Tuning a minibinder against a bacterial carboxymuconolactone decarboxylase-like protein

An arginine near the end of a helix is the landmark of this site, with several other basic side chains nearby. The target was a bacterial carboxymuconolactone decarboxylase-like domain-containing protein, and the binder was a helical 63-residue design. All structures and binding outcomes here came from computation, and none was measured.

Target sequence: MRPAFTKDPLFKKGLRIRKALLGAQYIESRLDQADEYTWPFEELATKTAWGMIWGRPGLPRKVRSFLNLAAMTAMNMRHELKIHIRAALRNGLTRKEIAEALLHCTIYCGYPKGVDALRIMKEVYDELDAPKRSRASGTGKSRRR

Starting binder: MEKVEKVLEEKAEEQKQKGNSEAALIKLSSLLQSIIQGADLSDEEKDKAQELADEKVLEVMNR

The two are predicted to dock like this:
Amino acid sequence: MRPAFTKDPLFKKGLRIRKALLGAQYIESRLDQADEYTWPFEELATKTAWGMIWGRPGLPRKVRSFLNLAAMTAMNMRHELKIHIRAALRNGLTRKEIAEALLHCTIYCGYPKGVDALRIMKEVYDELDAPKRSRASGTGKSRRR
Amino acid sequence: MEKVEKVLEEKAEEQKQKGNSEAALIKLSSLLQSIIQGADLSDEEKDKAQELADEKVLEVMNR
Repeated sequence: MRPAFTKDPLFKKGLRIRKALLGAQYIESRLDQADEYTWPFEELATKTAWGMIWGRPGLPRKVRSFLNLAAMTAMNMRHELKIHIRAALRNGLTRKEIAEALLHCTIYCGYPKGVDALRIMKEVYDELDAPKRSRASGTGKSRRR
Repeated sequence: MEKVEKVLEEKAEEQKQKGNSEAALIKLSSLLQSIIQGADLSDEEKDKAQELADEKVLEVMNR
């Protein structure tokens, strides 16, 4: 049984946004795997990042995605960058816009971080363009290539 | 607002009939975002439209 706070309106709002942008199966898997040690993080992230920040009208989701791409590149957060490239596409960034954003980040974050970010971007694009076949993972982060 | 909501529902239903691959869901989500941001809506109306869009995307994900 999931913690009582999963019924809070803010948690429900954040969960809806999180699932819509990151994938419902992926997020439900994270929550199914959560335990007494990790539920505090899931509550924090779902309520604050997704419910309180991503749910604010002051910036379009597209603009918020640009900010995340820059932050993940600067912090060398490779796993999170891959996830947020997919979210950026869902938020209306084009493949070309994402490439331009990461190129821009190269100047301000350094060439090695920019090259790595562009490499990760191409991995995401290749995964999306690959012919459909029996994949073991529903998260979208693991591919046979 | 009513017009925008009908378009969001229509586009999601069309995609539901075509399938729910990751690439397809990305295209749907991107289209719904473009519709909402391009519409002459107040911030409150955009928030409500976005809530509907999220719900419809989730419905397509779970079909």

The binder's second helix lay against target Arg86, Leu89, Arg90, Asn91 and Leu128, while its third helix faced target Arg16, Lys19, Ala20, Ala24, Pro57 and Arg61. Every substitution below was made in the binder and compared with the parent, meaning the best design up to that point.

In the first trial, p.Gln50Leu/p.Glu55Leu gave an interface predicted to be less stable. Both positions were on the third helix, where Gln50 had rested against target Arg61 and Glu55 had grazed target Arg16. The variant could not be placed reliably on the target. Leucines may have been poor neighbors for those arginines, though the pairing hid which change mattered.

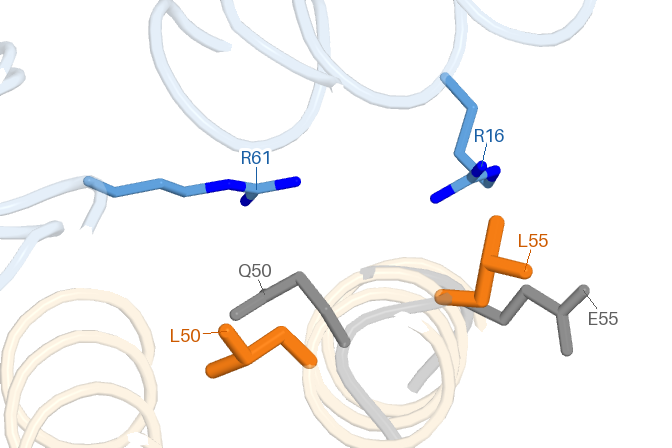
p.Gln50Leu/p.Glu55Leu laid onto the parent's pose near Arg16 and Arg61, with old side chains gray, new ones orange and target residues blue. Only one of the repeated predictions is pictured each time, with dashes for its possible hydrogen bonds; the description keeps to bonds found in a majority of the models.

Next, p.Glu51Tyr seemed to hurt predicted binding. Glu51, also on the third helix, had lain against target Arg16, and the tyrosine's position was uncertain. An aromatic ring can stack on arginine, but here that apparently did not make up for losing a negative charge.

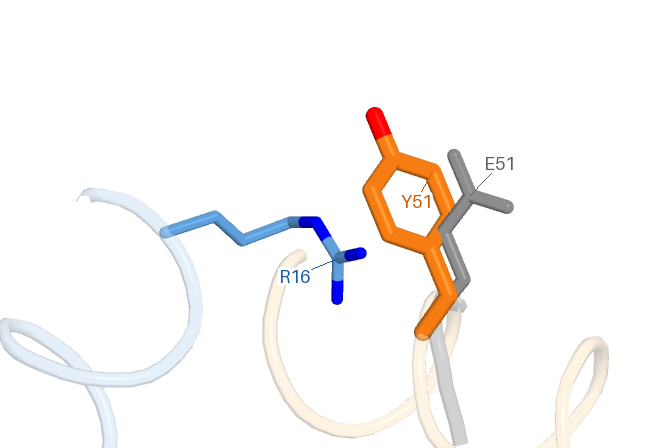
p.Glu51Tyr overlaid on the parent's pose beside target Arg16.

The p.Val57Met variant was predicted to bind more favorably than the parent and replaced it. Val57 on the third helix had only brushed target Ala20, and Met57 made no consistent target contact. Elsewhere, binder Ser29 gained a hydrogen bond to the backbone of target Arg90. The contacts at position 57 did not explain the gain, so the effect may have been indirect.

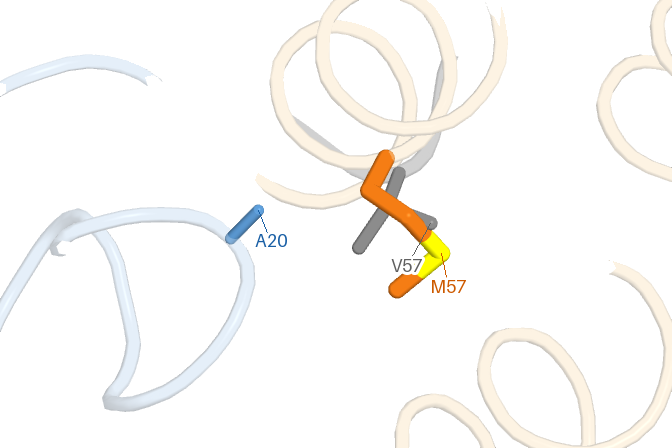
p.Val57Met near target Ala20.

For p.Asp54Phe/p.Glu55Val, the computed verdict was much worse. Asp54, midway along the third helix, had touched target Arg16 and Ala20 and formed a salt bridge with Arg61, while Glu55 was peripheral. No dependable pose emerged. Putting hydrophobic groups in place of acids beside these arginines was a likely cause, although this trial could not divide the blame.

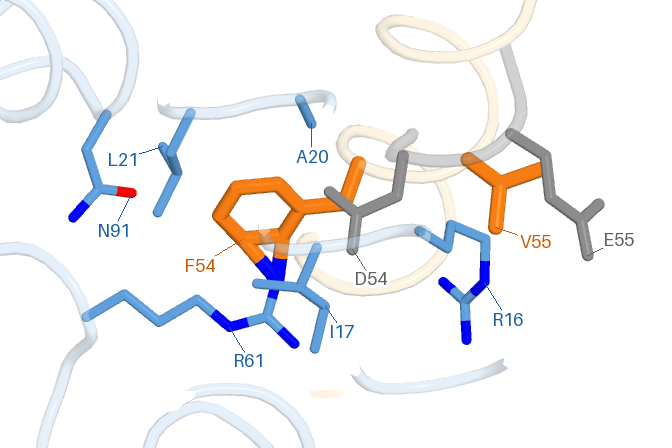
p.Asp54Phe/p.Glu55Val among target residues including Arg16, Ala20 and Arg61.

With p.Gln50Asp, the modelled interface was less stable. Gln50 had leaned on target Arg61, so an acid there looked chemically reasonable. However, the variant's placement was unresolved, leaving no contacts to explain the result. The parent kept its glutamine.

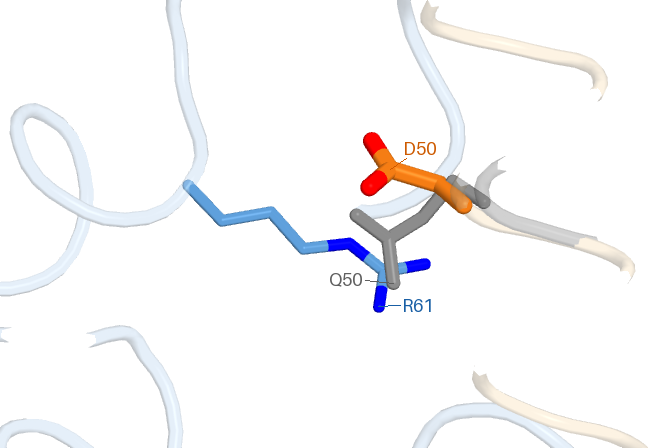
p.Gln50Asp next to target Arg61.

The pair p.Ile26Val/p.Asp47Glu appeared to weaken predicted binding. On the second helix, Ile26 had reached target Leu89 and Leu128, whereas the smaller valine reached only Leu89. On the third, Asp47 had skimmed target Gly55, and Glu47 formed a salt bridge with target Lys13. Meanwhile, binder Glu51 lost the salt bridge it had with target Arg16 in this parent. The new ion pair seemingly failed to cover those losses.

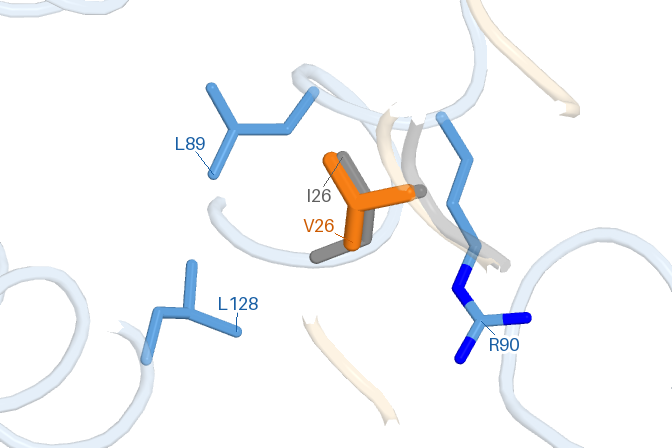
p.Ile26Val with target Leu89, Arg90 and Leu128.

Computed binding of p.Ser21Gln/p.Met61Phe was far less favorable than the parent's. Ser21 sat in a loop with no lasting target contact, while Met61, near the end of the third helix, covered target Ala20, Gly23 and Ala24. The variant had no trustworthy pose. A rigid ring may have fitted those small residues less well than flexible methionine, but the loop change could also have contributed.

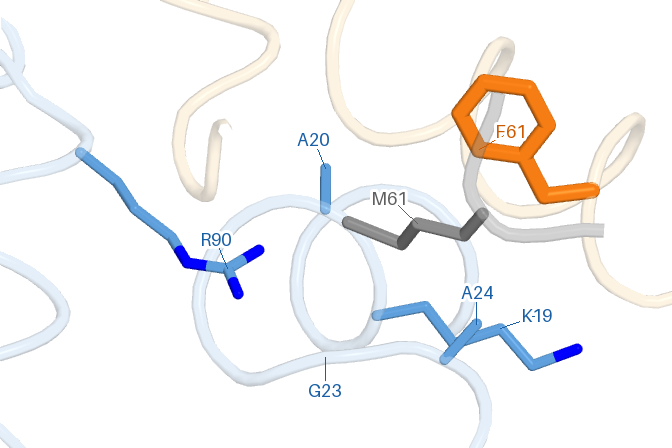
p.Met61Phe overlaid on the parent's pose near target Ala20, Gly23 and Ala24.

The prediction for p.Ser29Tyr/p.Gln33Trp was much worse. These positions lay a turn apart on the second helix, with Ser29 nestled against target Arg90 and hydrogen bonded to its backbone, and Gln33 against target Asn91. The new arrangement was uncertain, but two large aromatics plausibly crowded a close, polar patch.

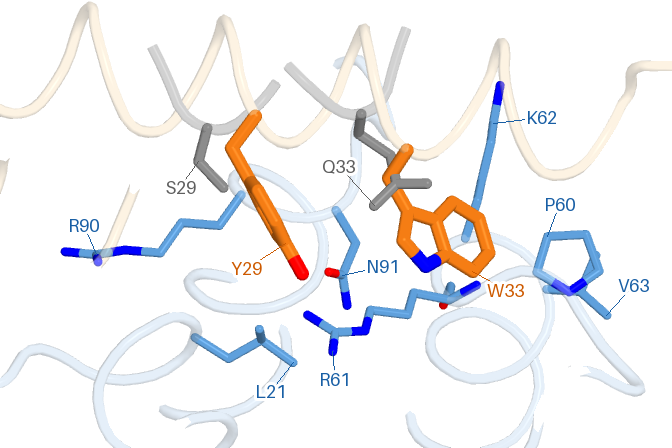
p.Ser29Tyr/p.Gln33Trp laid onto the parent's pose around target Lys62, Arg90 and Asn91.

After p.Glu22Phe, the interface was predicted to be far less stable. Glu22, at the start of the second helix, had formed a salt bridge with target Arg86 and also touched Leu128. Phenylalanine might have suited the leucine but could not pair with the arginine's charge, and the variant found no convincing pose.

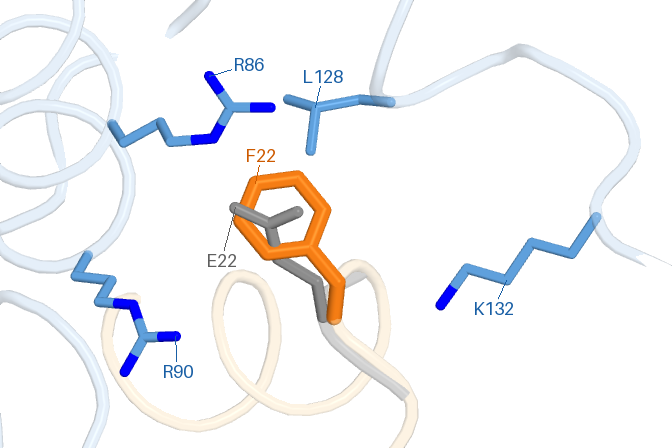
p.Glu22Phe overlaid on the parent's pose near target Arg86, Arg90 and Leu128.

On its own, p.Asp54His looked very damaging to modelled binding. Histidine is bulkier than aspartate and mostly neutral, so it offered no equivalent of the salt bridge to target Arg61. Its own contacts were unresolved. This trial showed that changing position 54 alone was enough for a large predicted loss.

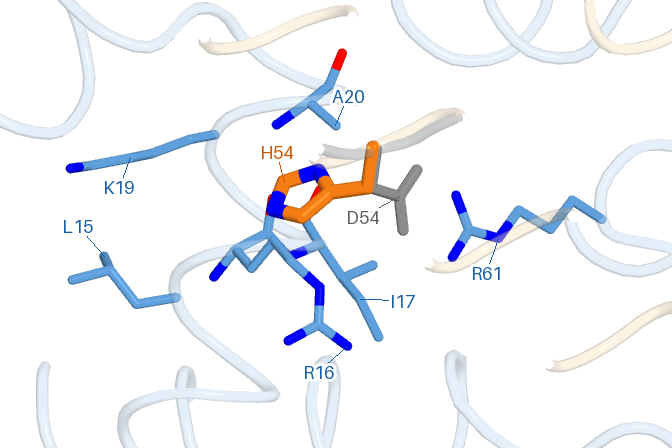
p.Asp54His laid onto the parent's pose by target Arg16, Ala20 and Arg61.

The p.Glu22Leu/p.Ser30Gly variant was predicted to bind much less favorably than the parent, and its placement was unreliable. Leucine removed the charge facing target Arg86. Ser30, on the second helix, had made a backbone-to-backbone hydrogen bond with target Arg90. Glycine can still make such a bond but tends to loosen helices, so either substitution could have been costly.

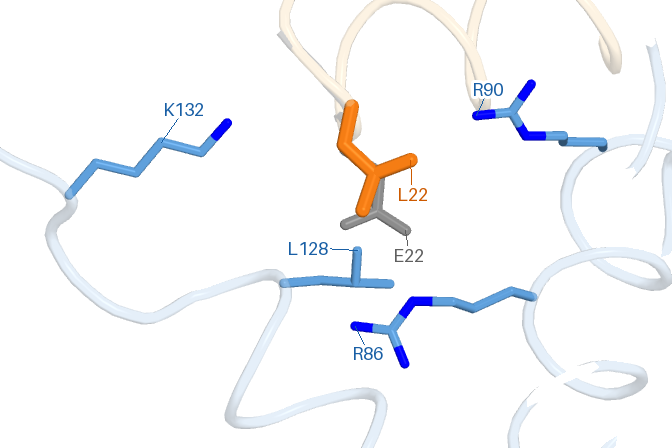
p.Glu22Leu overlaid on the parent's pose beside target Arg86 and Leu128.

The computed call on p.Ser29Ala/p.Met61Trp was worse. Alanine lacked the hydroxyl that Ser29 could offer the backbone of target Arg90, and tryptophan brought a large ring to the spot where methionine had covered target Ala20, Gly23 and Ala24. With both changes present and no firm pose, neither explanation could be singled out.

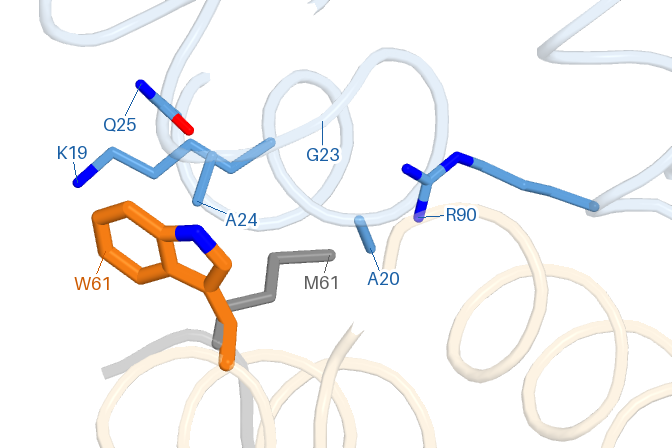
p.Met61Trp near target Ala20, Gly23, Ala24 and Gln25.

With p.Gln33Ser, the modelled interface became far less stable. Gln33 had rested against target Asn91, and the serine variant could not be positioned with confidence. Serine is also polar but much shorter, which suggested that glutamine's reach or its amide group mattered.

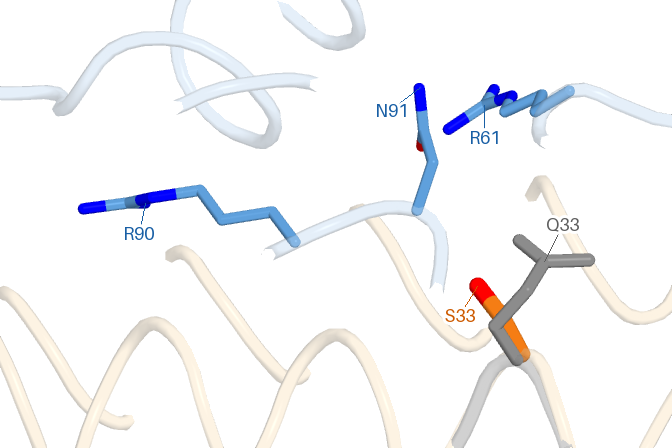
p.Gln33Ser laid onto the parent's pose near target Arg90 and Asn91.

The substitution p.Glu22Gln seemed to hurt predicted binding badly. Glutamine kept nearly the shape of the glutamate that had paired with target Arg86, but dropped its charge. Although the new contacts were uncertain, this was the cleanest evidence that charge mattered at position 22.

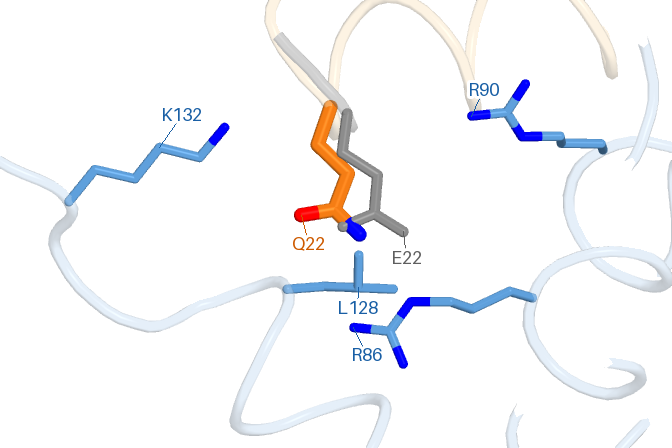
p.Glu22Gln overlaid on the parent's pose by target Arg86, Arg90 and Leu128.

Simulations predicted that p.Asp54Glu would bind less favorably than the parent, and gave it no well-defined pose. The charge facing target Arg61 was preserved, and the loss was milder than with histidine. The extra methylene may have pushed the carboxylate out of position in the space beside target Arg16 and Ala20.

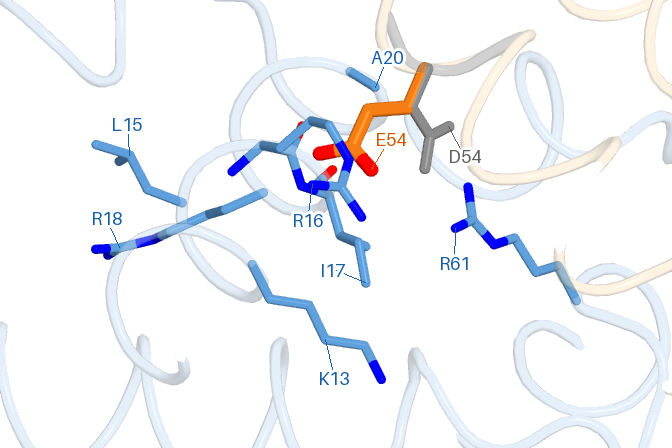
p.Asp54Glu laid onto the parent's pose among target Arg16, Ala20 and Arg61.

For p.Glu22Asp, the predicted result was worse, and the variant's placement was unclear. The loss was smaller than in the trials with an uncharged residue here. Keeping the acid probably helped, but the shorter chain may have struggled to reach target Arg86 and Leu128 as glutamate had.

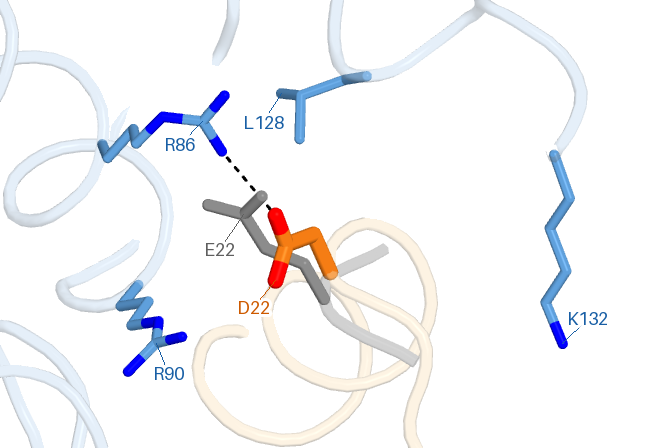
p.Glu22Asp near target Arg86 and Leu128.

After p.Leu58Ile, the interface was predicted to be far more stable, and this variant became the parent. On the third helix, isoleucine lay against target Arg16 and Lys19, just as leucine had. Nearby, binder Asp54 gained a salt bridge to target Arg16 while Glu51 lost its own. Branching closer to the backbone may have nudged the arginine toward Asp54, although that swap did not clearly account for so large a gain.

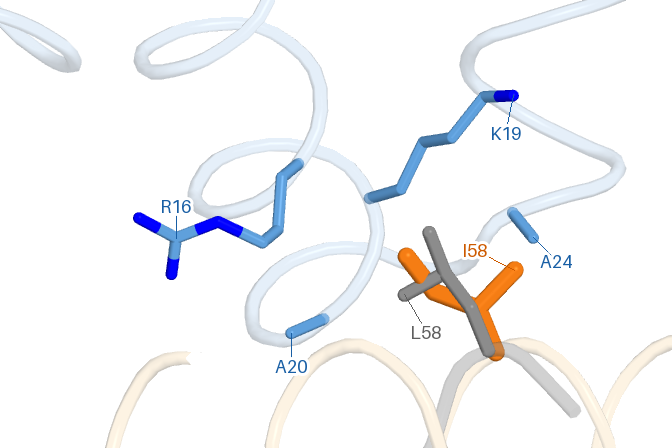
p.Leu58Ile beside target Arg16, Lys19 and Ala20.

The pair p.Leu25Gln/p.Gln50Asp appeared to help predicted binding and was kept. Binder position 25, on the second helix, had no persistent target contact before or after. Asp50 stayed against target Arg61 and added a salt bridge to it. Binder Glu22 also gained a salt bridge to target Arg90, Ile26 settled against that same arginine, and Gln37 came to rest on target Lys62. Since p.Gln50Asp alone had fared worse in an earlier parent, the gain could have depended on Ile58, the new glutamine or both, and could not be credited to the aspartate alone.

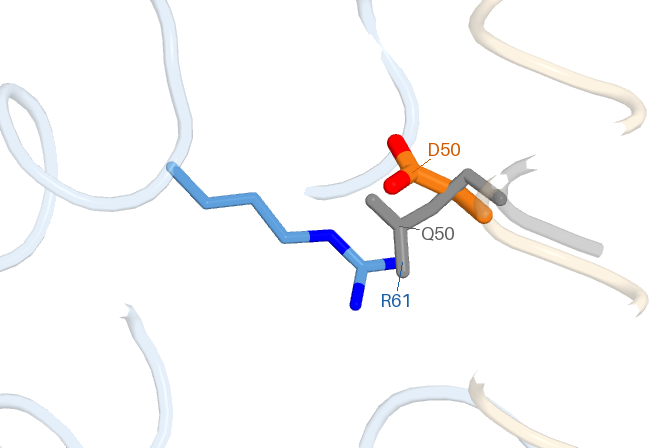
p.Gln50Asp with target Arg61.

That variant was the best overall, carrying p.Leu25Gln/p.Gln50Asp/p.Val57Met/p.Leu58Ile. It was predicted to bind far better than the starting design, with a confidently modelled interface.

Final binder: MEKVEKVLEEKAEEQKQKGNSEAAQIKLSSLLQSIIQGADLSDEEKDKADELADEKMIEVMNR

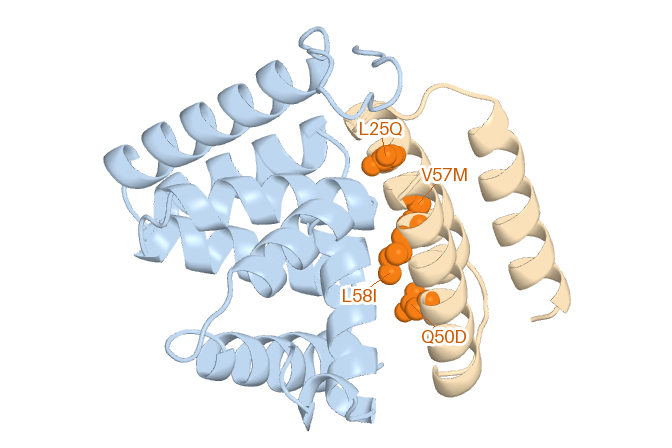
The whole final complex, with the target pale blue, the binder pale orange and side chains that differ from the start as orange spheres.

Taken together, the predictions favored acids of the right length facing the target's arginines. That meant glutamate at binder position 22 for target Arg86 and Arg90, and aspartate at 54 for target Arg16 and Arg61. Glu51 was preferred to tyrosine beside target Arg16, while Asp50 was favored only in the final combination.

Around target Arg90 and Asn91, the favored design used small serines at 29 and 30 and glutamine at 33, with Gln37 hydrogen bonding to the backbones of target Lys62 and Asn91. Its hydrophobic contacts came from Ile26 on target Leu89 and Leu128, Ile58 along target Arg16 and Lys19, and Met61 over target Ala20, Gly23 and Ala24. Methionine was also preferred at 57, despite having no steady target contact.

The predictions argued against neutralizing or resizing the acids at 22 and 54, shortening Gln33, and adding aromatics to this interface. Every variant with a new aromatic ring fared worse, though several carried a second substitution as well.